User: What surface does this antibody Fv cover on its target, the bacterial plasmid maintenance system killer protein?

Target: MEIISYGNKETEIFDIDGKIGTKCKWSQVEKIARRKLDILIYGQTIEDFKIPPNNKFKWLKENLAGFASIRINDQWRIIFKINKNNQLEEVEITDYH

Starting design: VH: QVQLQESGPGLVKPSETLSLTCTVSGFSISDYNNHWVRQAPGKGLEWLGVIRDPETAFYNTPFTSRLTISVDTSKNQFSLKLSSVTAADTAVYYCARSELYGLDHWGQGTLVTVSS VL: EIVLTQSPDFQSVTPKEKVTITCRASQSVGRRLHWYQQKPDQSPKLLIKHVSTLDSGIPSRFSGSGSGTDFTLTINSLEAEDAATYYCQQQTRYPVTFGQGTKLEIK

Expert: It covers a largely helical patch, with basic K31, R34 and R35, acidic D15 and D38, and aromatic Y42. At the start, VH D31, R52 and D53 form salt bridges with target K31, D38 and R35 respectively, and VL R32 pairs with target D15. Numbering is sequential along each chain. Nothing here is measured: structures and outcomes alike are computed.

User: What does Y to A at position 94 of VL do?

Expert: It is predicted to stabilize the complex greatly. In CDR-L3, alanine lies against target Y42 and Q44 just as tyrosine does, while VH H35 gains contact with target Y42 and VH F58 with target I39. Removing the bulky ring may let the target settle closer to VH. This becomes the best design so far, the base and benchmark for further mutations.

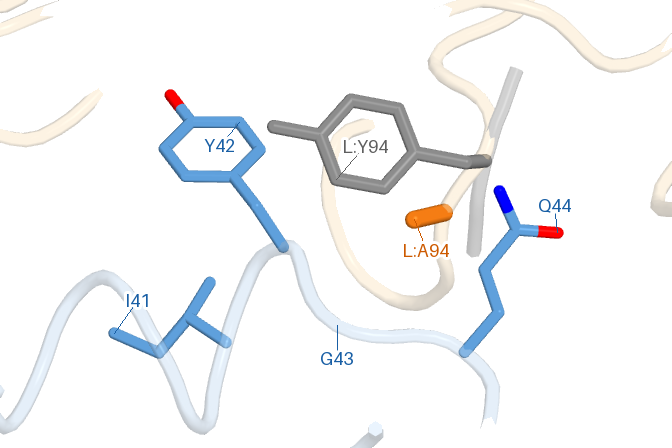
VL Y to A at position 94 beside target Y42 and Q44, with the old side chain gray, the new one orange and target residues blue. In every panel, a dashed line is a polar contact in that particular model; the text goes by what most predictions agree on, which may be fewer bonds.

User: How about L to K at position 100 of VH, with Q to V at position 91 of VL?

Expert: Predicted binding is about the same, so neither is kept. In CDR-H3, lysine retains leucine's contact with target R34 but loses G18. In CDR-L3, valine gives up a hydrogen bond to target Y42 and only grazes I41, suggesting that the bond is dispensable.

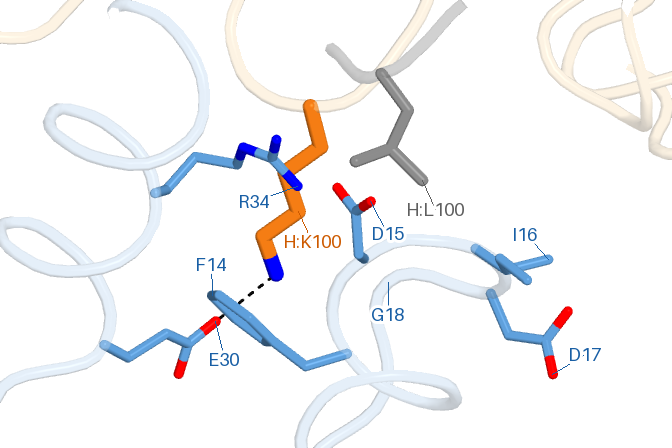
VH L to K at position 100, near target G18 and R34.

User: And R to Q at position 52 of VH, with A to H at position 94 of VL?

Expert: This design is predicted to bind more weakly and is dropped. Glutamine in CDR-H2 hydrogen-bonds to the backbone of target R35 but loses the salt bridge to D38, and the bridge from VH D31 to target K31 also goes. Histidine still meets target Y42 and Q44, though it may restore unwelcome bulk. Either mutation could be responsible.

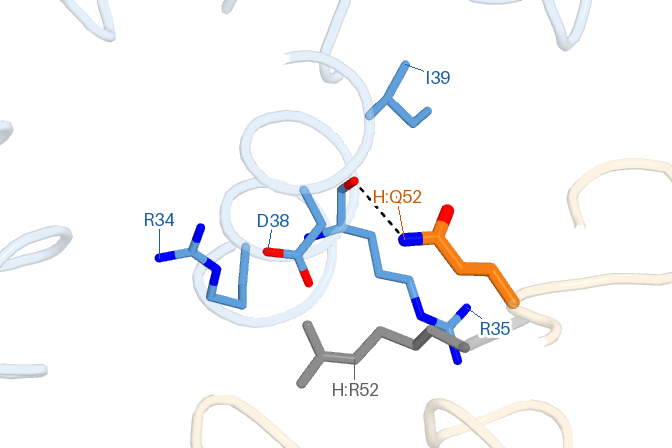
VH R to Q at position 52, near target R35 and D38.

User: What about V to P at position 50 of VH, with R to L at position 32 of VL?

Expert: The pair is predicted to destabilize the complex and is set aside. Leucine in CDR-L1 loses arginine's salt bridge to target D15 and hydrogen bond to Y6. Proline keeps valine's contact with target Y42 but might strain the CDR-H2 backbone. Their effects cannot be separated here.

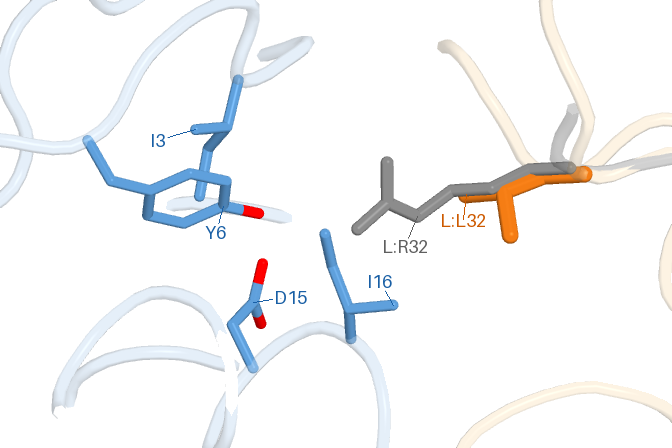
VL R to L at position 32, near target Y6 and D15.

User: What happens with P to A at position 95 of VL?

Expert: The design is predicted to bind far more weakly, so proline stays. It only brushes target Q44, and alanine makes no lasting contact. VH E55 leaves target P52, while VH Y101 gains a hydrogen bond to the backbone of target D15. These shifts hardly explain so large a loss; proline's rigid ring may hold CDR-L3 in shape.

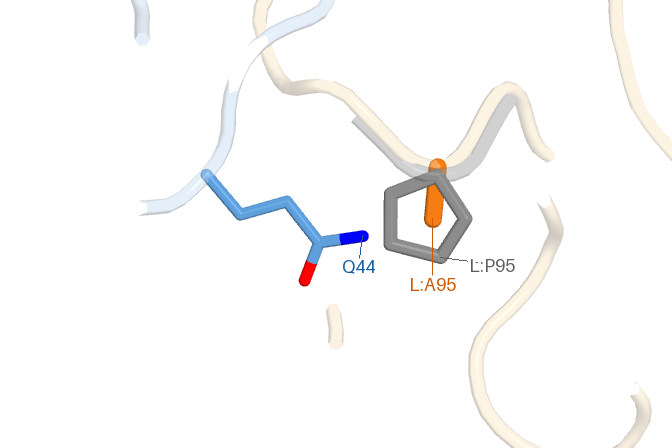
VL P to A at position 95, beside target Q44.

User: And D to W at position 31 of VH?

Expert: Predicted stability is essentially unchanged, and aspartate stays. This CDR-H1 position trades a salt bridge with target K31 for packing against the same lysine, whose long hydrocarbon stem can accommodate a ring.

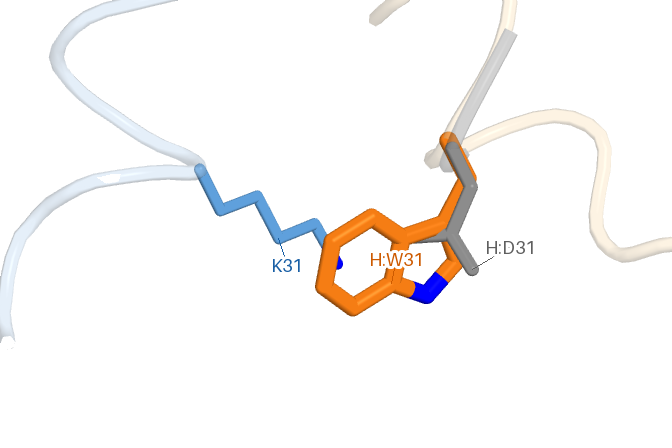
VH D to W at position 31, beside target K31.

User: How does T to I at position 92 of VL fare?

Expert: It is predicted to be neutral and is not kept. Both side chains rest against target E2, so threonine's hydroxyl seems to add little at this CDR-L3 site.

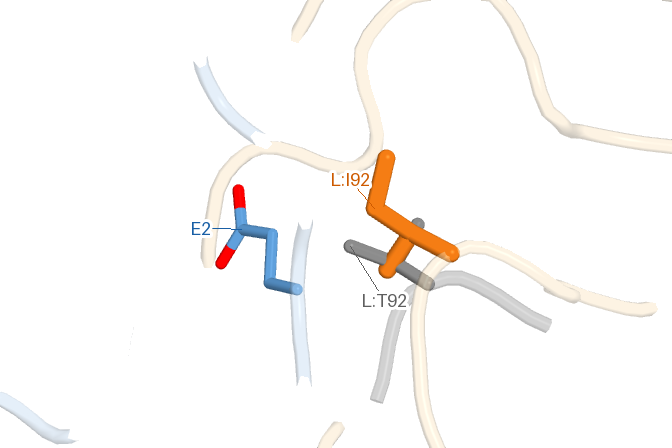
VL T to I at position 92, beside target E2.

User: What about H to F at position 50 and P to E at position 95, both in VL?

Expert: Together they are predicted to destabilize the complex severely, and both are discarded. Beforehand, H50 in CDR-L2 only skims target I16, and P95 target Q44. The variant cannot be placed reliably, so its contacts are unknown. Losing proline is a plausible cause, given the alanine result, but phenylalanine may contribute.

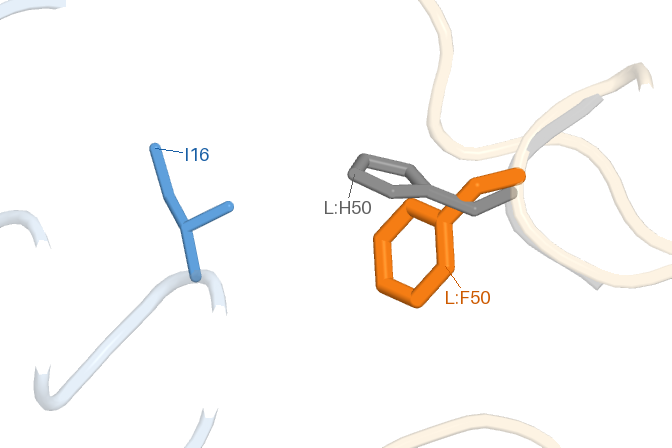
VL H to F at position 50 near target I16, with the variant superimposed on the earlier design's pose.

User: And R to L at position 52 of VH?

Expert: This is predicted to bind more tightly and becomes the best design so far. Arginine pairs with target D38 but sits near the like charge of R34. Leucine gives up that bridge, nestles against target R35, D38, I39 and Y42, and hydrogen-bonds to R35 through its backbone. VL R32 also reaches target I41. Broader nonpolar packing and less repulsion probably outweigh the lost bridge.

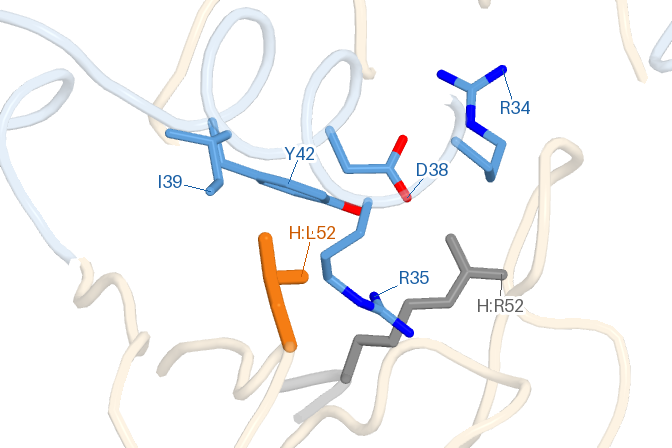
VH R to L at position 52, among target R34, R35, D38, I39 and Y42.

User: What comes of G to A at position 102 of VH, with Q to T at position 91 of VL?

Expert: The pair is predicted to stabilize the complex, and both join the best design so far. Neither residue at VH 102 holds a target contact, and VL T91 loses the hydrogen bond to target Y42, merely grazing I41. VL R32 leaves target I41. However, VH Y101 now hydrogen-bonds to target R34 and D38 and presses against D38. The mutations may act indirectly by repositioning CDR-H3, though neither can be credited alone.

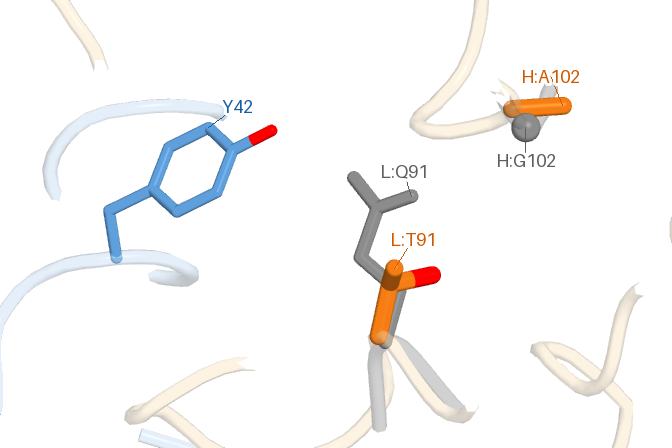
VL Q to T at position 91 and VH G to A at position 102, with target Y42.

User: How about S to E at position 30 of VH?

Expert: Predicted binding holds level, and serine stays. Its backbone hydrogen bond to target R35 disappears, and glutamate finds no regular partner. A new hydrogen bond from VL R31 to the backbone of target I16 may compensate.

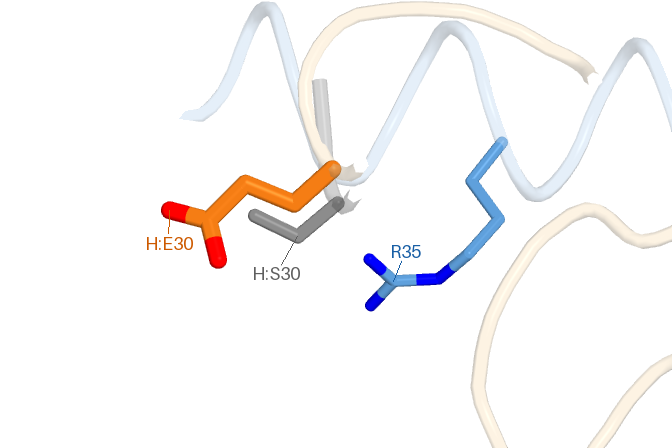
VH S to E at position 30, near target R35.

User: And N to H at position 33 of VH?

Expert: Weaker binding is predicted, so asparagine remains. Histidine keeps the hydrogen bond to target D38 and adds packing against R34, R35 and D38, but VL R32 loses its bond to the backbone of target I16. The contacts give no clear explanation; the larger ring may fit awkwardly against the helix.

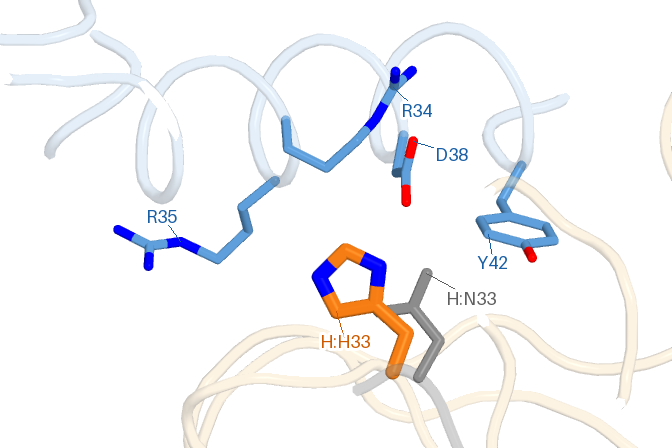
VH N to H at position 33, near target R34, R35 and D38.

User: What about T to V at position 56 and Y to F at position 101, both in VH?

Expert: The predicted effect is negligible, and neither is kept. Valine adds target P52 to threonine's contact with I39. Phenylalanine still lies against target D38, I41 and Y42 but lacks the hydroxyl for bonding to R34 and D38. Some contacts elsewhere also lapse. Either valine offsets these losses or they matter little.

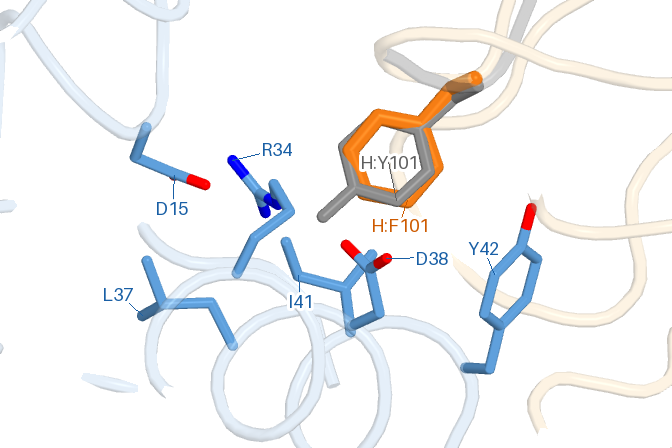
VH Y to F at position 101, among target R34, D38, I41 and Y42.

User: What does R to T at position 32 of VL do?

Expert: It leaves predicted stability much the same and is not adopted. Threonine loses the salt bridge to target D15 and hydrogen bonds to the D15 and I16 backbone, but removes a positive charge near target R34. That relief, plus new packing of VH L52 on target R35 and VL V96 on target Y42, may balance the loss.

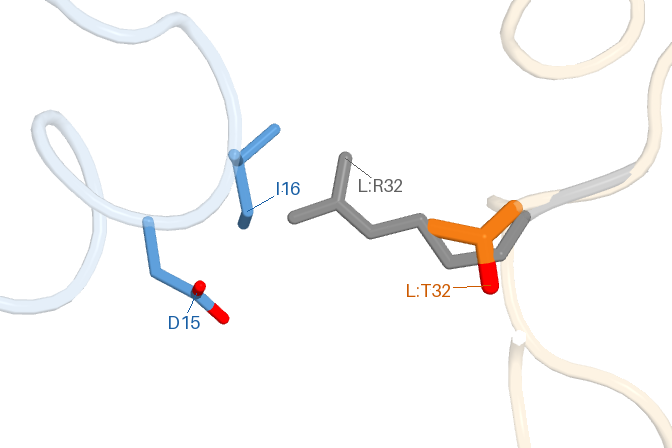
VL R to T at position 32, near target D15 and I16.

User: And N to D at position 33 of VH, with A to G at position 94 of VL?

Expert: This design is predicted to bind about equally well, so the best design so far stands. Aspartate replaces a hydrogen bond to target D38 with a nearby like charge. Glycine gives up packing on target Y42 and Q44 for a backbone-to-backbone hydrogen bond with I41. A penalty and a gain may be cancelling.

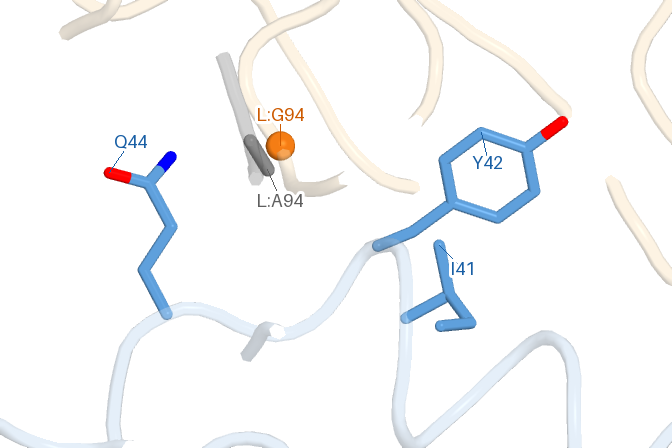
VL A to G at position 94, near target I41, Y42 and Q44.

User: How does D to Q at position 31 of VH fare?

Expert: No real change in binding is predicted, and aspartate stays. Glutamine loses the salt bridge to target K31 without a contact of its own to replace it. As with tryptophan, the bridge appears to contribute little.

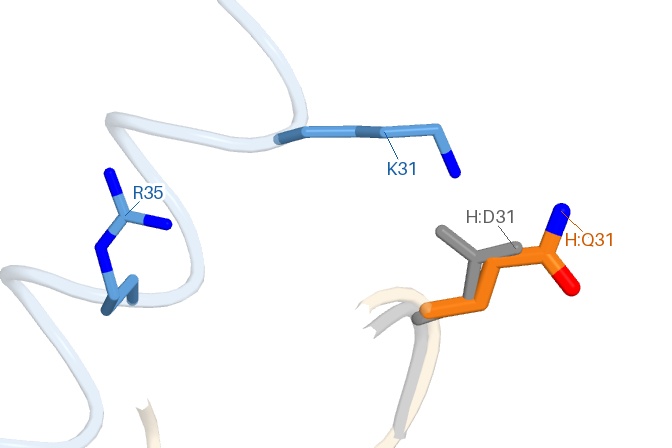
VH D to Q at position 31, near target K31 and R35.

User: Which design is best overall?

Expert: It combines R to L at position 52 and G to A at position 102 in VH with Q to T at position 91 and Y to A at position 94 in VL. It is predicted to bind far more tightly than the start, with a confidently modelled interface.

Final design: VH: QVQLQESGPGLVKPSETLSLTCTVSGFSISDYNNHWVRQAPGKGLEWLGVILDPETAFYNTPFTSRLTISVDTSKNQFSLKLSSVTAADTAVYYCARSELYALDHWGQGTLVTVSS VL: EIVLTQSPDFQSVTPKEKVTITCRASQSVGRRLHWYQQKPDQSPKLLIKHVSTLDSGIPSRFSGSGSGTDFTLTINSLEAEDAATYYCQQTTRAPVTFGQGTKLEIK

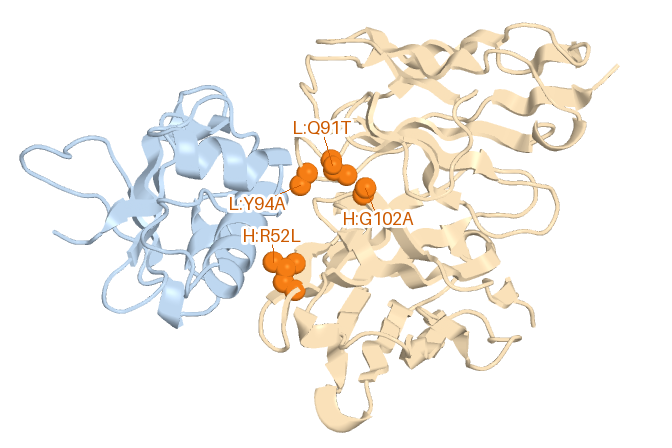
The whole final complex, with the target pale blue, the binder pale orange and side chains that differ from the start as orange spheres.

User: What does this target want from a binder?

Expert: The predictions favor close packing along the target helix from R34 to Y42. VH H35, W47, V50, L52, F58 and Y101 gather around target Y42, while VH N33 and Y101 hydrogen-bond to target D38. The clearest preferences are a small side chain at VL 94, nonpolar leucine over arginine at VH 52, compact asparagine over histidine at VH 33, and proline at VL 95. VH A102 and VL T91 are favored as a pair.

The salt bridges from VH 31 and VL 32 appear replaceable. Above all, the predictions argue against a bulky ring at VL 94 and against losing the proline beside it.